A nanobody against a DUF4286 domain-containing protein

The target is a DUF4286 domain-containing protein from the Bacteroidota/Chlorobiota group: MKIIYNVTVSIDHDVQAEWLTWMKVDHIPAVLATGCFLEAKLSKILAEESGGLAYSIQYLCQDADTLEMYQEKHAPELQNIHHAKYLGKYAAFRTILRVEEVFKK

The starting binder is this nanobody: QVQLVESGGGLVQPGGSLRLSCAASGFTFSDYGMNWYRQVPGQGLEWVTSISRSGRPFYADSVKGRFTVSRDNPKSTVSLQMNSLKPEDTGVYYCMARLLTQLNGGHWGQGTQVTVSS

Here is the predicted structure of the unmutated complex.
């Protein structure tokens, strides 16, 4: 069963443009370079009453075993890099989703 | 009471072997990923190996080919066979249990000392 590792990031307006470029060019590619994920989707979260800018990064993982290894081997370093760069300017929330079924027209 | 107890550490010459064991109690062992970490003198904790709920092993590059992790769910134990030991393998080895959804923390043992010295 495939797993979605979803990271929701709220980012301060004053760094959002720079953060988004860094995410696209550097950080998300570094996460994919671990070999643990099949793809990543970066989405802006649309909200009328949001206090800040929020994005979802959904990393698709082949199985739960691979995500377990990612969390032990790779996640601390990658999370520390993001944290050190944007300390005090972001919040992150993580959810783990099991793909139950994919529906297509 | 959750408990993880490591054993099997000791003093060994370079090129030697040791087998570590970790006995678990107080939780449903088969629901957890099992991990070995080590504290090397003068350095932080270093991930060594994991074995998933399904029994799939993963290794740090520095130990791949030399170490073998296994689990015995009926006995609630995880083992680490360490072959071709090097001085840089010296450290305190910790057993750790984590659920997939535990994004921080986990259950830790007290550690067992491994010393590789000529």
């Amino acid at each position: 069963m495939k797993i979605i590792y979803n990271v929701t990031v709220s980012i301060d307006h004053d760094v959002q443009a720079e953060w988004l470029t860094w995410m696209k060019v550097d950080h998300i590619p570094a996460v994919l370079a671990t070999g643990c994920f099949l793809e990543a989707k970066l989405s802006k979260i649309l909200a009328e009453e949001s206090g800040g800018l929020a994005y979802s990064i959904q990393y698709l993982c082949q199985d739960a075993d691979t995500l377990e290894m990612y969390q032990e081997k790779h996640a601390p370093e990658l999370q520390n890099i993001h944290h050190a760069k944007y300390l005090g300017k972001y919040a992150a929330f993580r959810t783990i989703l099991r793909v139950e079924e994919v529906f297509k027209k | 009471q959750v408990q993880l107890v490591e054993s099997g550490g000791g003093l060994v010459q370079p090129g030697g072997s040791l087998r570590l064991s970790c006995a678990a109690s107080g939780f449903t062992f088969s629901d957890y990923g099992m991990n070995w970490y080590r504290q090397v003198p003068g350095q932080g904790l270093e991930w060594v190996t994991s074995i998933s709920r399904s029994g799939r092993p993963f290794y740090a590059d520095s130990v791949k080919g030399r170490f073998t992790v296994s689990r015995d769910n009926p006995k609630s134990t995880v083992s680490l066979q360490m072959n071709s030991l090097k001085p840089e393998d010296t450290g305190v080895y910790y057993c750790m249990a984590r659920l997939l959804t535990q994004l921080n923390g986990g259950h830790w043992g007290q550690g067992t000392q491994v010393t590789v010295s000529s």

The site is a helical stretch of the target from A64 to K73, along with D63 in a loop and R94 and I96 on a strand. It mixes the acids D63, D65, E68 and E72 with the nonpolar L67, M69 and I96. Nanobody residues are numbered sequentially along the chain, with no antibody scheme.

Nothing here is measured in a lab: every structure and every outcome is a computer prediction. Each trial mutates the parent, meaning the best design so far, and is compared with it.

Trial 1 makes F58R in CDR2, where the phenylalanine rests against the target's D65 and M69. The result is a large predicted loss, and the binder can no longer be placed with confidence. Arginine might seem a match for D65, but the flat, nonpolar ring probably suits the surface beside M69 better.

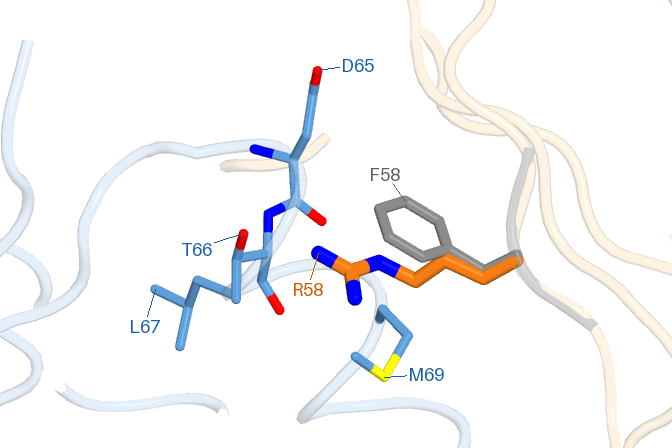
F58R overlaid on the parent's pose near the target's D65 and M69, with the old side chain gray, the new one orange and target residues blue. Throughout, dashed lines are the polar contacts of just the one model drawn; the text goes by what most predictions agree on, which may be fewer bonds.

Trial 2 combines N35D in CDR1 with L103M in CDR3. N35 lies against the target's E72, and L103 against its R94 and I96. Together they bring a large predicted loss, with no reliable pose. An aspartate beside E72 could be repelled, though the two effects cannot be separated.

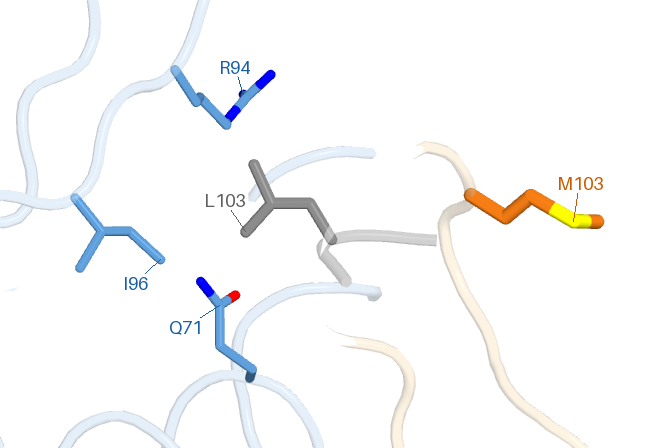
L103M overlaid on the parent's pose, with the target's Q71, R94 and I96.

Trial 3 pairs R56K in CDR2 with M96R in CDR3. R56 forms a salt bridge with the target's D63 and touches D65, while the binder's M96 only grazes E72. This is a predicted loss. R96 gains a salt bridge to E72, but K56 keeps only the D65 contact. Lysine may be too short to reach D63, or R96 may be awkward to accommodate.

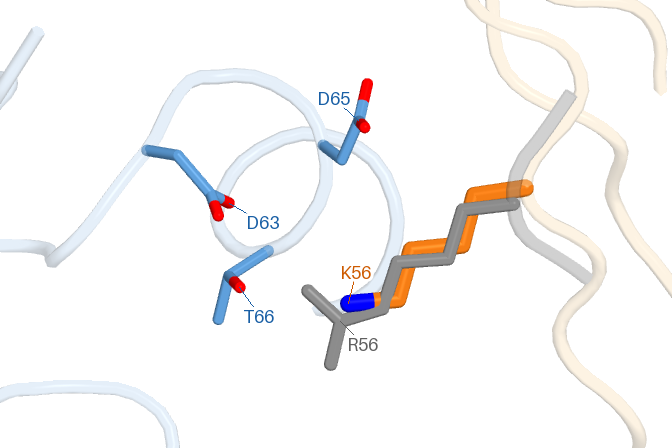
R56K beside the target's D63, D65 and T66.

Trial 4 makes N104D, at a CDR3 residue with no lasting hold on the target. The prediction is essentially unchanged, so the parent stays. The aspartate finds no regular partner either, which probably explains why its charge is tolerated.

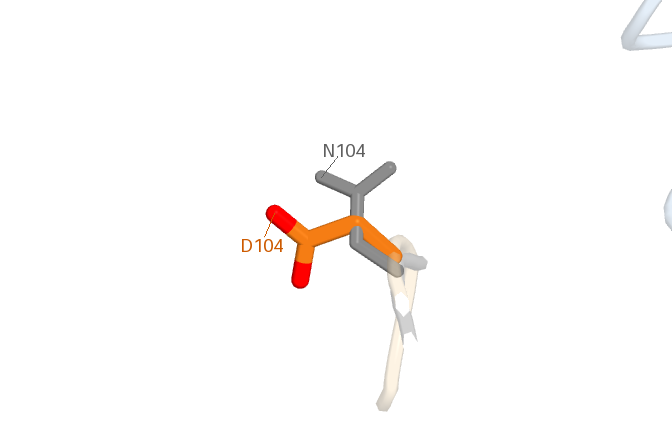
N104D, with no target residue close enough to be drawn.

Trial 5 brings S52T and Y59W, both in CDR2. S52 touches and hydrogen-bonds to the target's D65, and Y59 just brushes K73. The pair gives a predicted gain and is carried forward as the parent. T52 keeps the D65 contacts and also reaches E68, while W59 makes a backbone hydrogen bond with K73. The binder's F58 shifts from D65 toward E68 and E72. Threonine's extra methyl may fill space, and tryptophan may settle the backbone, but neither can be credited alone.

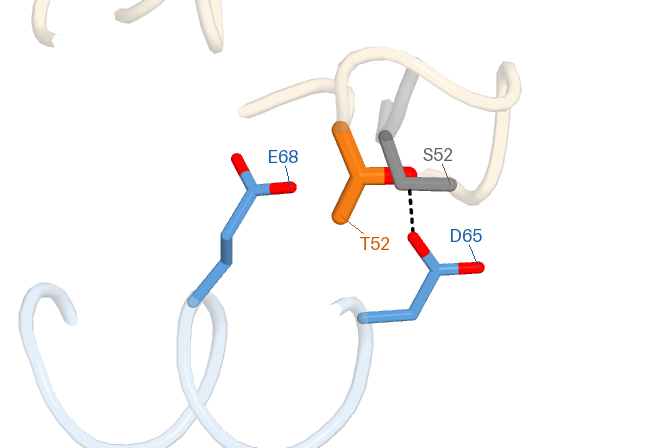
S52T beside the target's D65 and E68.

Trial 6 makes S50K in CDR2, where the small serine hardly reaches the target's E72. It is a predicted gain, and K50 joins T52 and W59 in the parent. The lysine lies along E68 and E72 and forms salt bridges with them, while the binder's F58 moves off these glutamates and back to D65. A long side chain with a polar tip seems to span a gap that serine leaves open.

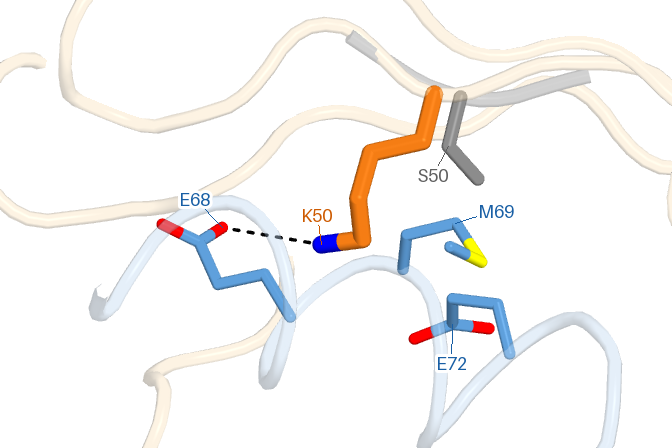
S50K among the target's E68, M69 and E72.

Trial 7 makes F58D, replacing the ring that sits against the target's D65 and M69. A predicted loss follows. D58 still touches M69 and forms a salt bridge with K73, but the binder's D61 loses its own bridge to that lysine. The binder's W47 and K50 now touch M69 and its R56 hydrogen-bonds to T66, while its R53 loses a backbone hydrogen bond with E68. With either charge faring worse at 58, the ring itself is probably what matters.

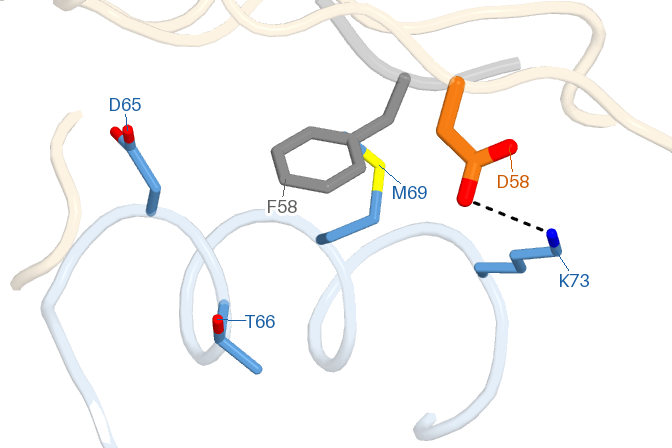
F58D with the target's D65, T66, M69 and K73.

Trial 8 combines T52H with L103D. T52 hydrogen-bonds to the target's D65 and touches E68, and L103 now leans on R94. The predicted loss is large, leaving no dependable model of the complex. Histidine may be too bulky for threonine's space, or aspartate a poor substitute for leucine's nonpolar contact, even beside an arginine.

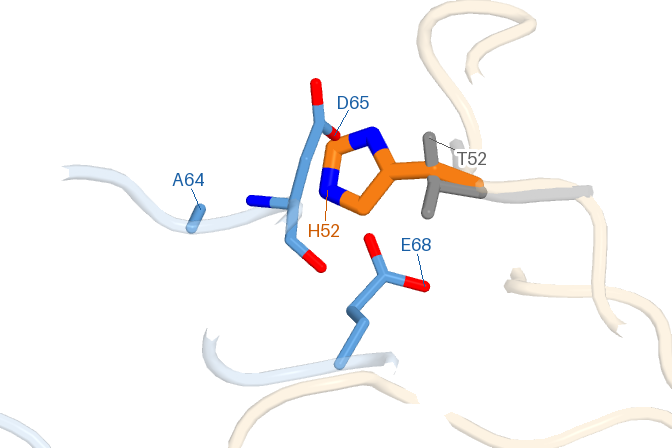
T52H overlaid on the parent's pose, near the target's A64, D65 and E68.

Trial 9 makes G33P in CDR1 and R53Q in CDR2. G33 sits just within reach of the target's E68, and R53 has its backbone hydrogen bond with the same residue. Here the prediction is a large loss, and the pose is uncertain. Proline could distort CDR1, and glutamine removes a positive charge near an acid; either might be responsible.

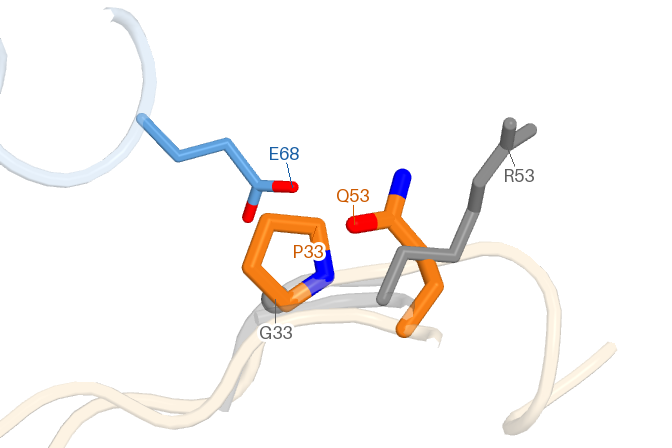
G33P and R53Q overlaid on the parent's pose, with the target's E68.

Trial 10 makes L100Y in CDR3, where leucine nestles against the target's L67, E68 and I96. It comes out as a predicted loss. Tyrosine keeps only the E68 contact, and the binder's R53 loses its bond with that residue. The nonpolar patch between helix and strand appears to fit a compact, branched side chain better than a long ring.

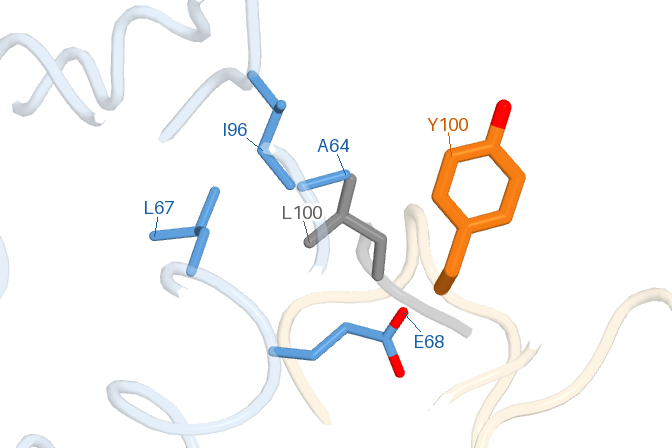
L100Y with the target's A64, L67, E68 and I96.

Trial 11 pairs T52S with F58I. T52 contacts the target's D65 and E68, and F58 covers D65 and M69. The outcome is a large predicted loss, without a trustworthy pose. Serine at 52 is compatible with the starting complex, so suspicion falls on losing the ring at 58, although this trial does not isolate it.

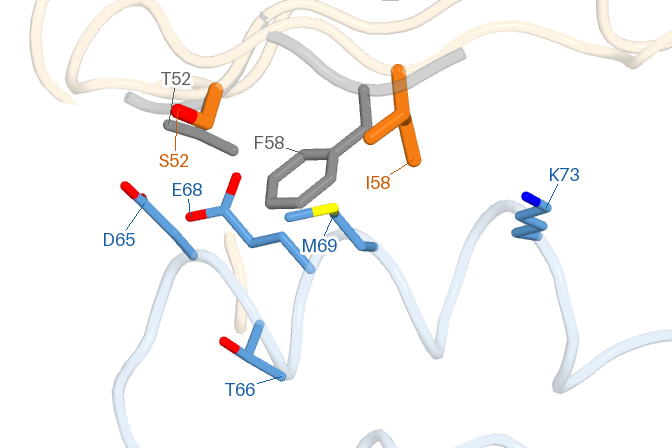
T52S and F58I with the target's D65, E68, M69 and K73.

Trial 12 makes K50H, replacing the lysine that bridges to the target's E68 and E72. A large loss is predicted. Histidine still touches these glutamates and hydrogen-bonds to E68, and the binder's N35 gains a hydrogen bond to E72, but the salt bridges and R53's bond with E68 disappear. A shorter, rigid ring may be unable to adapt to this space as lysine does.

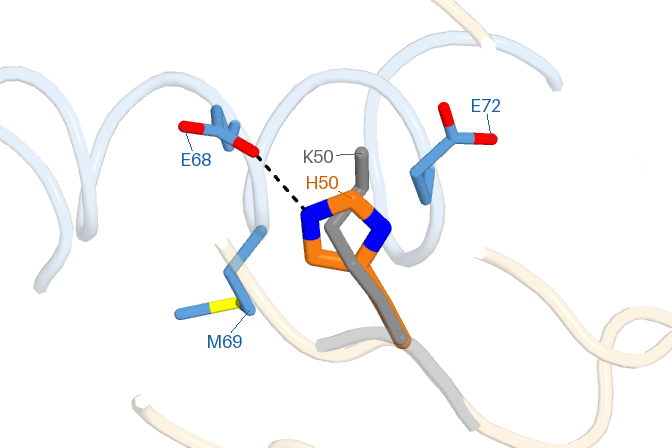
K50H among the target's E68, M69 and E72.

Trial 13 makes R98F in CDR3, where arginine forms a salt bridge with the target's E72. This produces a large predicted loss, and no placement of the binder is convincing. Phenylalanine offers the carboxylate neither charge nor hydrogen bonds, which is the likely cost.

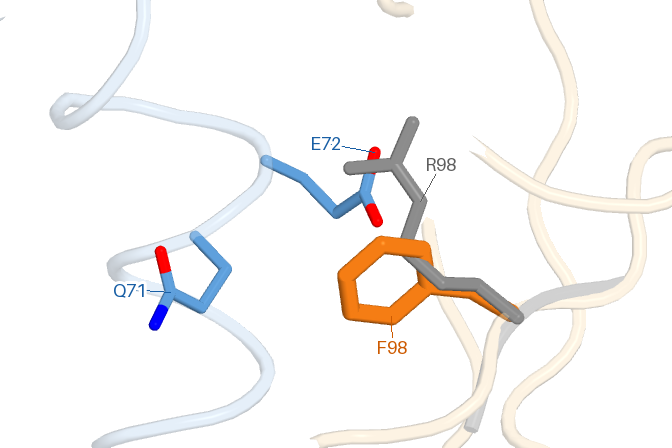
R98F overlaid on the parent's pose, near the target's Q71 and E72.

Trial 14 makes R53N, at the residue that shares a backbone hydrogen bond with the target's E68. The change is a predicted loss. Asparagine only skims D65 and E68, and a new hydrogen bond from the binder's N35 to E72 does not compensate. Arginine's length or charge may help hold CDR2 against the acidic helix.

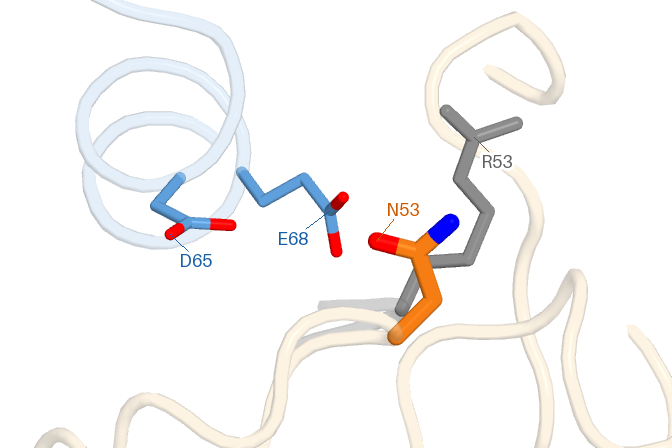
R53N beside the target's D65 and E68.

Trial 15 makes K50A, at the lysine lying along the target's E68 and E72. The model predicts a large loss. Alanine makes no consistent contact, and the binder's R53 loses its bond with E68, although its R56 gains one to T66. A methyl group presumably leaves the gap empty and the glutamates short of a polar partner.

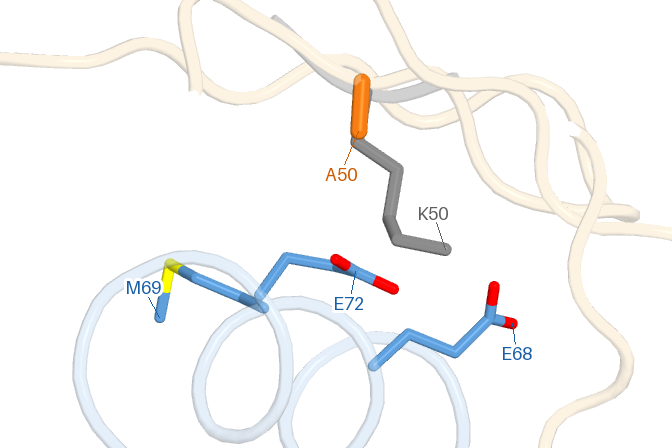
K50A with the target's E68, M69 and E72.

Trial 16 makes K50Q, again exchanging the lysine paired with the target's E68 and E72. There is no appreciable predicted change, and the parent keeps K50. Glutamine touches E68 and hydrogen-bonds to the backbone of E68 and M69, with no salt bridge. Set beside serine, alanine and histidine, this suggests that position 50 needs reach, flexibility and a hydrogen-bond donor more than it needs charge.

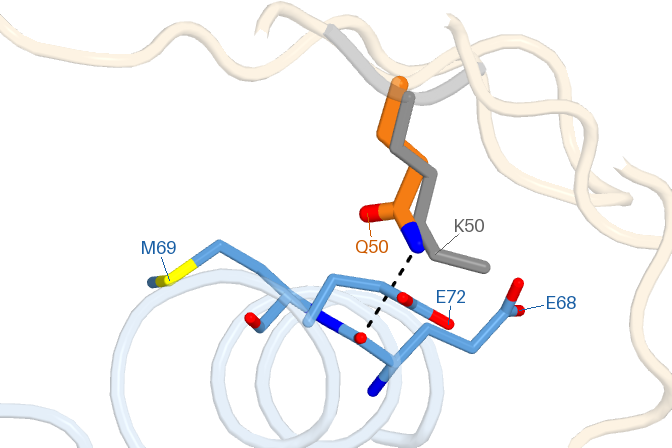
K50Q among the target's E68, M69 and E72.

Trial 17 makes G33K, where glycine has only a glancing contact with the target's E68. The result is a large predicted loss, with the pose left unresolved. Despite the attractive charge, there may be no room for a side chain, or CDR1 may need glycine's backbone freedom. Either would also fit the result with proline.

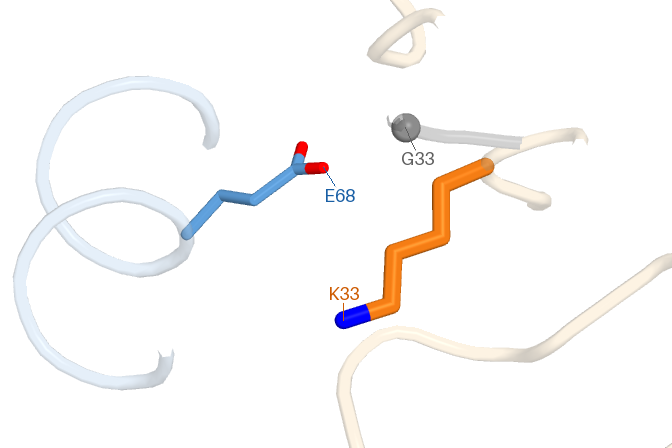
G33K overlaid on the parent's pose, near the target's E68.

The best design overall comes from trial 6 and carries S50K, S52T and Y59W. It shows a large predicted gain over the start, and its interface is modelled with confidence: QVQLVESGGGLVQPGGSLRLSCAASGFTFSDYGMNWYRQVPGQGLEWVTKITRSGRPFWADSVKGRFTVSRDNPKSTVSLQMNSLKPEDTGVYYCMARLLTQLNGGHWGQGTQVTVSS

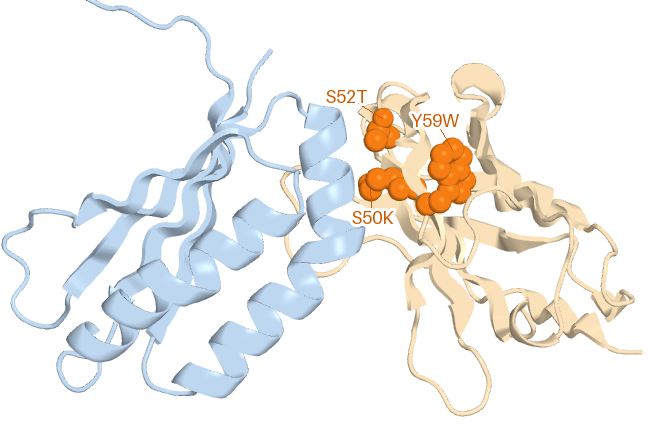
The whole final complex, with the target pale blue, the binder pale orange and the side chains that differ from the start as orange spheres.

So what does this target want? The predictions favor polar and basic partners along its acidic helix. At binder position 50, that means a long, flexible donor, lysine or glutamine, facing the target's E68 and E72. They favor arginine at 98 for E72 and at 53 near E68, and perhaps at 56 for D63. Threonine at 52, bonded to D65, is favored together with tryptophan at 59, beside K73. The binder's N35, Y37 and W47 around E72, its S54 at D65 and its D61 at K73 complete this face, though none is tested alone.

The predictions also favor keeping the nonpolar contacts: phenylalanine at 58 against the target's M69, and leucine at 100 against its L67 and I96. They argue against a charge at 58, tyrosine at 100, alanine or histidine at 50, and replacing glycine at 33. Even on so acidic a site, an added positive charge appears to help only where the side chain has room and displaces no better contact.